Student: The target is an HMA domain-containing protein from Neisseriaceae, possibly just one domain of it, and the binder is an antibody Fv. Where do they meet?

Target sequence: MSQSKMTITGLSNKADADKVAENTASVVGVKFVNVNYEQGFAIITHGDDFDAEAFKAAVNNLGFTAA

Starting Fv: VH: EVKLQESGAELVKPGASVKLSCKASGYIDDFFIIDWVKQRPGQGLEWIGNILFKFRVTNYNEKFKNKATLTVDTSSSTAYMQLSSLTSDDSAVYYCARDPAGVDDSDDDDSDFWGQGTSVTVSS VL: DIVMTQSQKFMSTSVGDRVSITCKASQNGAKYMSWYQQKPGKSPKPLIYWGKKRHTGVPDRFTGSRSGTDFTLTISNVQSEDLADYFCEQLQYGKFTFGAGTKLELK

Predicted structure:
């Protein structure tokens, strides 16, 4: 189990952070997602099978930009 | 197995600051997270905030964001909480606890999740 | 902000009984529920984390369950050492919320 940090641009408020967390929780390998909309990042607690590209795609599909 | 050892009791004056420590001993994973919790006598538990050791990312309860400052020294595996501008309302026992989000299903469940608590008394 | 409500502040029971302590989240999305036991003068001890996993050394008479936003700690065959305060905790979006606690007392 590890943690990864991803920059997310386009977050404006708590509702945006909630939307990201809700829509990324089912990505393969994701155990927990901490989204900080004020500083524009997510911390992902995940297993070794974490699909980082699927995570980024889920964020991008919501209209935000994950890096 | 992880054990949490908190610093000793504090007697402090109103308006002062205090810095509490929580030393983690044993194997510390990259995903280690420490929560800080306040409990006044006869009261329930109030979450203050947490700190993620790897990235030093902090999350605060809005009530405490101007009261508490959380830091970590990863070389000594020690988390710190500074409480500022102390008043009698800050008199409480303060716990550090290992966050369940930072616990692997395959981890040794014999680990201590909570420290023994640090009593802070603000003299009046 | 998420509010965790334990509507029962006190529950009376007898040894051998089955009791259920409930905790209600104000919003959906809570899959990271934990339960803690606290005895007077002691630190809280984890019972259940991730909604269902018993911590090591916790007897199998303690079980956690969920229905929507309702979370339940069930203690079957209550023993005298189970008389304590019980707190739920829910993690959402990097923030934690505790219930106010339920005190389990012997009749």
């Amino acid at each position: 189990m590890s943690q990864s940090k991803m920059t997310i641009t386009g977050l404006s408020n708590k509702a945006d952070a909630d939307k990201v967390a809700e829509n990324t929780a089912s990505v393969v390998g994701v155990k927990f997602v901490n989204v900080n909309y004020e500083q524009g990042f997510a911390i992902i607690t995940h297993g070794d099978d974490f699909d980082a590209e699927a995570f980024k795609a889920a964020v991008n599909n919501l209209g935000f930009t994950a890096a | 197995e992880v054990k949490l050892q908190e610093s000793g009791a504090e007697l402090v004056k109103p308006g002062a600051s205090v810095k509490l420590s929580c030393k983690a001993s044993g194997y510390i994973d990259d995903f280690f997270i420490i929560d800080w919790v306040k409990q006044r006598p006869g009261q329930g538990l109030e979450w203050i905030g947490n700190i993620l050791f790897k990235f030093r990312v902090t999350n605060y309860n809005e009530k405490f964001k101007n009261k508490a400052t959380l830091t970590v020294d990863t070389s000594s595996s020690t988390a710190y909480m500074q409480l500022s501008s102390l008043t009698s309302d800050d008199s409480a026992v303060y716990y550090c606890a290992r966050d369940p989000a930072g616990v692997d299903d395959s981890d040794d469940d014999d680990s201590d999740f909570w420290g023994q608590g640090t009593s802070v008394t603000v003299s009046s | 902000d998420i509010v965790m409500t334990q509507s029962q502040k006190f529950m009376s029971t007898s040894v051998g009984d089955r009791v259920s302590i409930t905790c209600k989240a104000s919003q959906n999305g809570a899959k990271y529920m934990s339960w803690y036991q606290q005895k007077p003068g002691k630190s809280p001890k984890p019972l259940i984390y991730w909604g269902k996993k018993r911590h090591t050394g916790v007897p199998d008479r303690f079980t956690g369950s969920r229905s929507g936003t309702d979370f339940t700690l069930t203690i079957s065959n209550v023993q005298s050492e189970d008389l304590a305060d019980y707190f739920c905790e829910q993690l959402q979006y990097g923030k934690f919320t505790f219930g106010a606690g339920t005190k389990l007392e012997l009749k």

Tutor: Mainly on the target's strands, around Q3, K31, F32 and I43, with its N-terminal M1 and a helix alongside. Every structure and binding effect here is a judgment drawn from computer prediction, not a measurement. Antibody residues are marked heavy or light, target residues are unmarked, and numbering is sequential along each chain.

Student: What does light L91F + Y93R do in CDR-L3?

Tutor: The pair is predicted to be tolerated, and the starting design remains the current lead. Light L91 rests on F32, whereas the phenylalanine meets K31. Light Y93 lies against A21, whereas the arginine only grazes A25 and S26. The pose shifts, with heavy K54 and F55 losing Q3 while heavy I33 finds F32 and heavy V57 finds N34, so gains may offset losses.

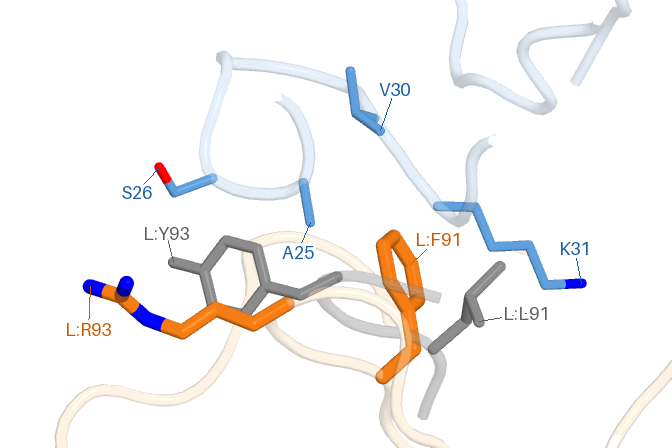
Light L91F + Y93R near A25, S26 and K31, with the old binder laid onto the new pose, old side chains in gray, new ones in orange and target residues in blue. The close-ups each come from a single predicted structure, whose polar contacts are dashed; the text follows the consensus of the predictions, so the two can differ.

Student: And heavy A101G + V103G in CDR-H3?

Tutor: That is a predicted loss. Heavy A101 normally touches F32, and the backbone of heavy V103 hydrogen-bonds to K31, but the variant cannot be placed reliably. Glycines remove nonpolar surface and may loosen the loop, though neither substitution can be blamed alone.

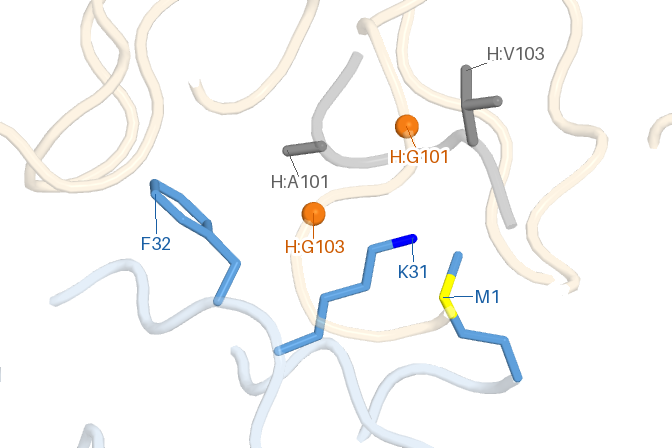
Heavy A101G + V103G laid onto the earlier pose, beside M1, K31 and F32.

Student: What about light A30R in CDR-L1?

Tutor: Predicted binding is about the same, so it is not kept. The alanine has no consistent partner, and the arginine only brushes E22 and A25, without forming a salt bridge.

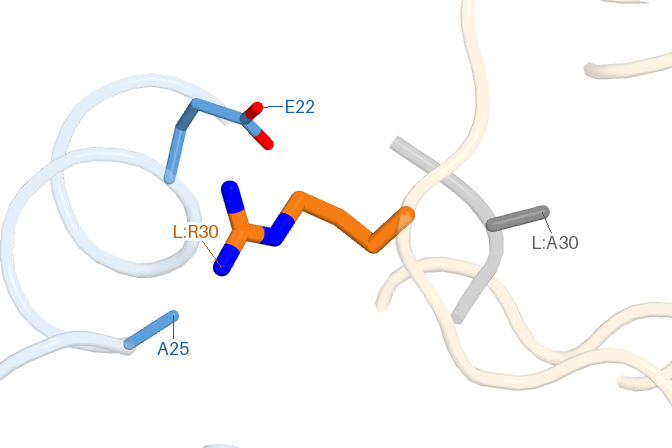
Light A30R with E22 and A25.

Student: How does light K95T in CDR-L3 fare?

Tutor: It is expected to enhance affinity, and this design becomes the current lead. Neither lysine nor threonine keeps contact with the target, so the contacts do not explain the gain.

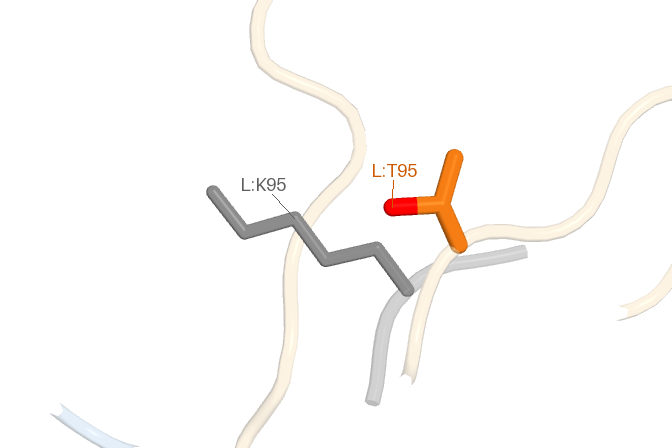
Light K95T, with no target residue close enough to draw.

Student: What happens with heavy L52I + D104L?

Tutor: A large predicted loss follows. In the current lead, heavy L52 in CDR-H2 sits against I43 and heavy D104 in CDR-H3 against M1, while the variant has no dependable binding arrangement. Isoleucine branches closer to the backbone than leucine, and the other substitution removes a charge. Either or both could be responsible.

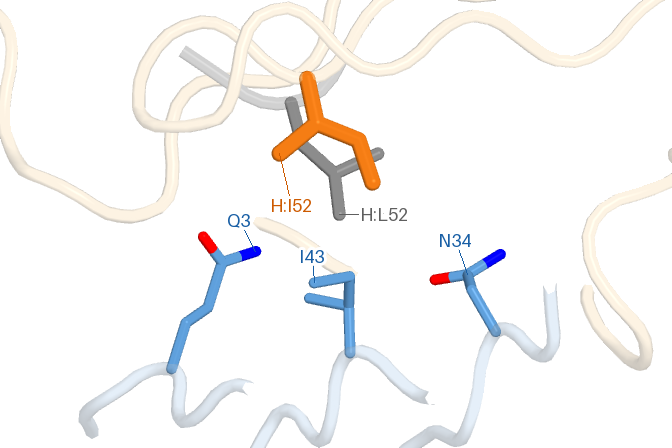
Heavy L52I with Q3, N34 and I43.

Student: And heavy D104G on its own?

Tutor: It is predicted to be damaging. Glycine hardly reaches M1, and light Y32 loses its hydrogen bond to the K31 backbone. The aspartate may help hold CDR-H3 in a shape that supports neighboring contacts.

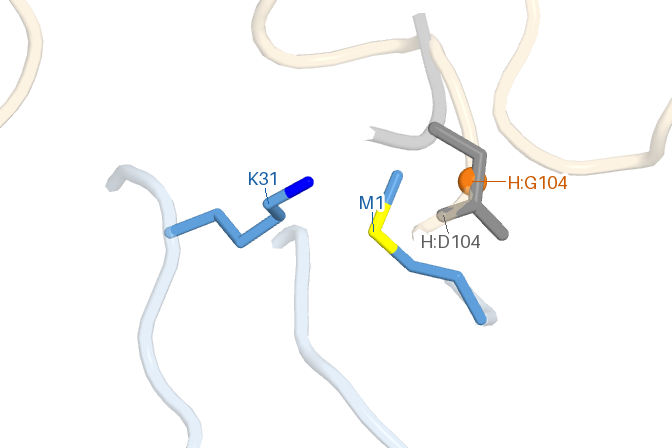
Heavy D104G with M1 and K31.

Student: What does heavy F31V do in CDR-H1?

Tutor: It is predicted to be neutral, leaving the current lead in place. Valine covers M1, S2 and Q3 as the phenylalanine does, and also touches T45. An aromatic ring appears unnecessary here.

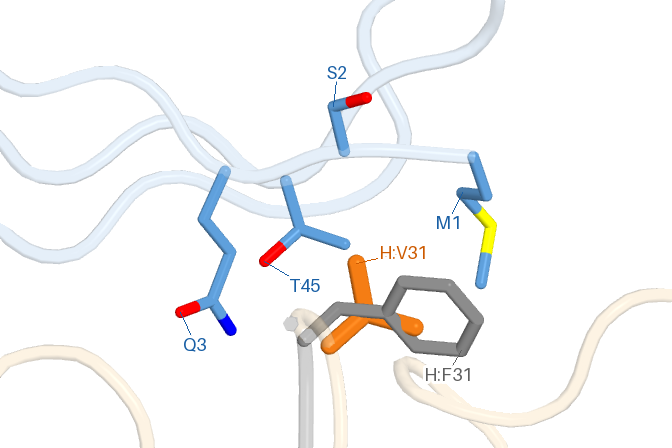
Heavy F31V with M1, S2, Q3 and T45.

Student: How about heavy I33T in the same loop?

Tutor: That is expected to reduce affinity. Both side chains only skim Q3, yet the antibody takes a different pose. Direct contacts do not account for this; perhaps isoleucine supports the surrounding loops better than the smaller, polar threonine.

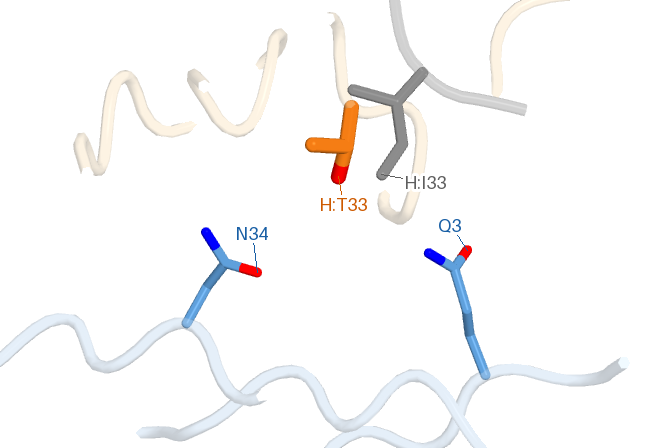
Heavy I33T with Q3 and N34.

Student: And heavy F31M?

Tutor: This design is a predicted loss. Methionine still lies against M1, S2 and Q3, and salt bridges even appear from heavy K65 to E38 and from light D1 to K14, so the contacts offer no clear cause. Since valine is tolerated, the position may prefer a less flexible side chain.

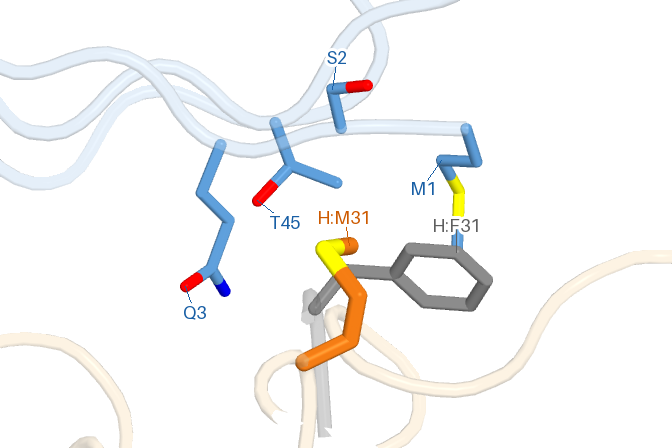
Heavy F31M with M1, S2, Q3 and T45.

Student: What comes of heavy L52Y in CDR-H2?

Tutor: It is predicted to be advantageous and joins light K95T in the current lead. Tyrosine keeps leucine's contact with I43, extends to Q3 and N34, and hydrogen-bonds to N34. A ring with a polar tip plausibly suits this patch, where a hydrophobic residue lies beside amides. Elsewhere, heavy N59 gains a hydrogen bond to N34 and heavy K65 a salt bridge to E38, while heavy F31 lets go of S2.

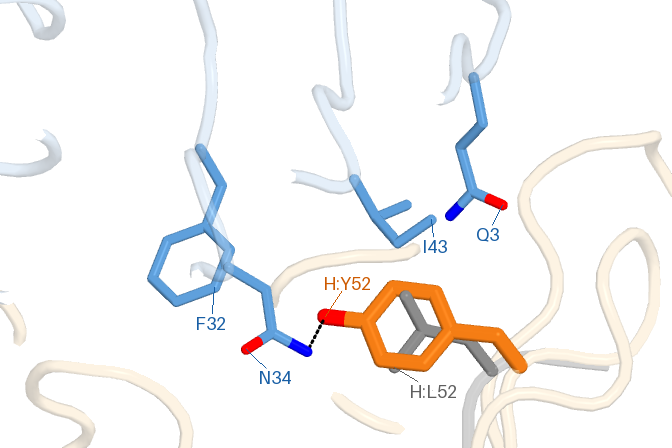
Heavy L52Y with Q3, F32, N34 and I43.

Student: What about heavy Y52L + G102R?

Tutor: Affinity is expected to fall sharply. The design gives up the tyrosine spanning Q3, N34 and I43, replaces a CDR-H3 glycine that just grazes M1, and yields no trustworthy pose. Earlier leads dock with heavy L52, which casts suspicion on the bulky, charged arginine, but its effect is not isolated.

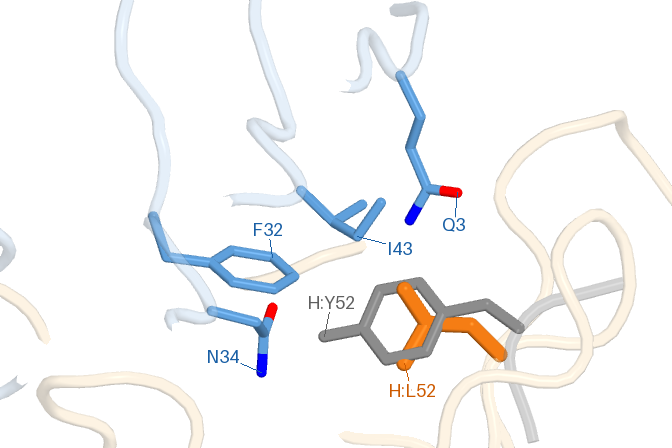
Heavy Y52L with Q3, F32, N34 and I43.

Student: How does heavy F55L in CDR-H2 do?

Tutor: It is predicted to be severely damaging. Phenylalanine lies across Q3, S4, K5 and I43, while leucine reaches only Q3 and I43. The pose moves, heavy F31 and K54 lose their hydrogen bonds to Q3, and heavy Y52 no longer rests on N34. New contacts, such as light Y93 with K14, do not compensate. The broad, flat ring probably anchors the antibody across these strands.

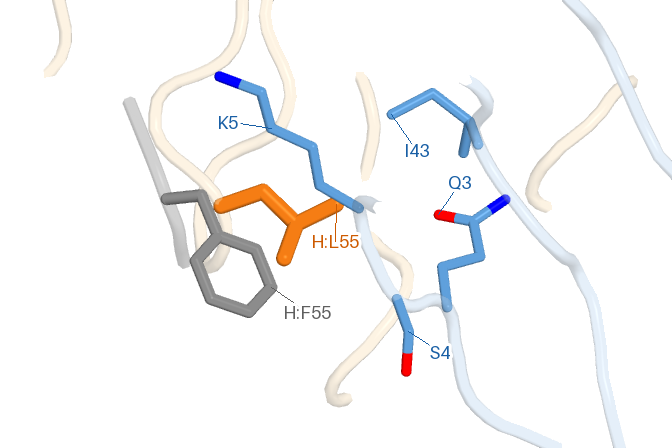
Heavy F55L with Q3, S4, K5 and I43, the old binder laid onto the new pose.

Student: And heavy D30E + light K31R?

Tutor: No real change in affinity is predicted, so neither is carried forward. In CDR-H1, the longer glutamate trades a faint touch on Q3 for packing and a hydrogen bond with S2. In CDR-L1, arginine meets A25 and hydrogen-bonds to its backbone, where lysine has no stable contact. Such peripheral bonds may only replace those made with water.

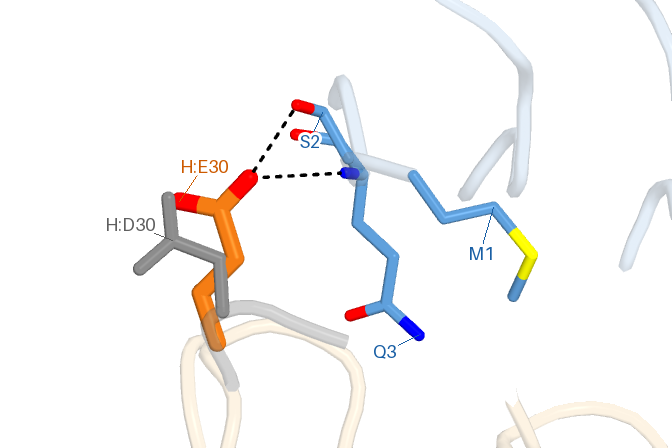
Heavy D30E with M1, S2 and Q3.

Student: What does light Y93R do by itself?

Tutor: It gives a predicted loss. In the current lead, the tyrosine lies along the helix at D18, A21 and E22, hydrogen-bonding to E22. Arginine keeps D18 and A21 and forms a salt bridge with D18, but loses E22. The ring seems the better fit in this pose. The earlier design that tolerates arginine also has light L91F, a different parent and a shifted pose, so context may matter.

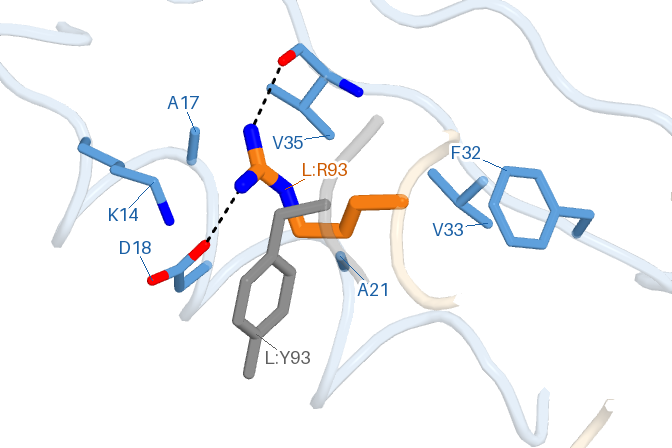
Light Y93R with nearby target residues including K14, D18, A21 and F32.

Student: What about heavy A101I + light Q92F?

Tutor: The pair brings a predicted gain, and both enter the current lead. Heavy I101 keeps alanine's contact with F32 and reaches T45, while the backbones of heavy P100 and I101 gain hydrogen bonds to K31. Light position 92, in CDR-L3, has no lasting target contact either way. This suggests that isoleucine fills space and settles CDR-H3, although the credit cannot be divided between the substitutions.

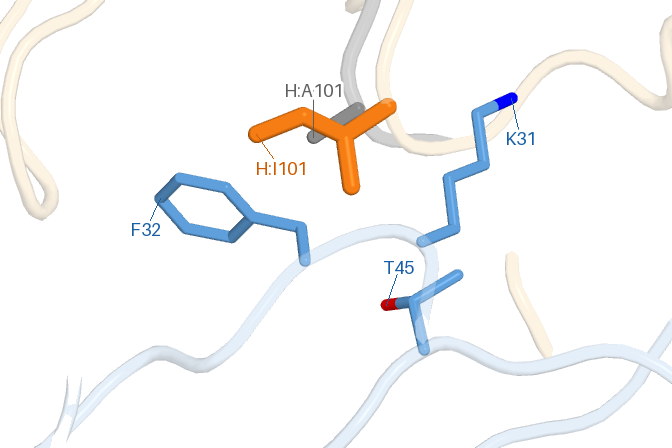
Heavy A101I with K31, F32 and T45.

Student: Which design is best overall?

Tutor: The one carrying heavy L52Y + A101I and light Q92F + K95T. It is predicted to bind far better than the start, with a confidently modelled interface.

Final Fv: VH: EVKLQESGAELVKPGASVKLSCKASGYIDDFFIIDWVKQRPGQGLEWIGNIYFKFRVTNYNEKFKNKATLTVDTSSSTAYMQLSSLTSDDSAVYYCARDPIGVDDSDDDDSDFWGQGTSVTVSS VL: DIVMTQSQKFMSTSVGDRVSITCKASQNGAKYMSWYQQKPGKSPKPLIYWGKKRHTGVPDRFTGSRSGTDFTLTISNVQSEDLADYFCEQLFYGTFTFGAGTKLELK

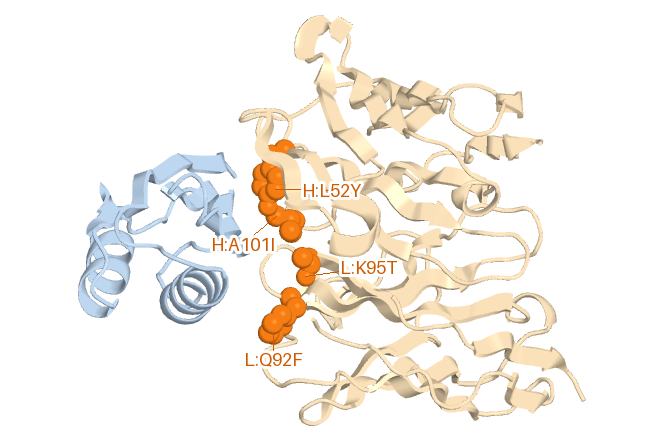
The whole final complex, with the target pale blue, the binder pale orange and side chains that differ from the start as orange spheres.

Student: So what does this target want from a binder?

Tutor: The predictions favor aromatic coverage of its strands, with heavy F55 across Q3, S4, K5 and I43, and heavy Y52 over Q3, N34 and I43. That tyrosine's hydrogen bond to N34 is absent from the final model, so its reach may matter more. Nearby, heavy V57 covers F41 and I43, heavy K54 bonds to the Q3 backbone, and heavy position 31 accepts phenylalanine or valine.

Around K31 and F32, the favored design combines nonpolar packing with polar bonds. Heavy I101 and light L91 meet F32, while K31 is held by the CDR-H3 backbone, a salt bridge from heavy D105, and light Y32 and W50. On the helix, this pose prefers tyrosine to arginine at light position 93.

The predictions argue against leucine at heavy 55, methionine at heavy 31, threonine at heavy 33 and added glycines in CDR-H3, as well as the pairs heavy L52I + D104L and heavy Y52L + G102R. They also give little reason to chase extra salt bridges or hydrogen bonds at the rim, since those appear in neutral and poorer designs too.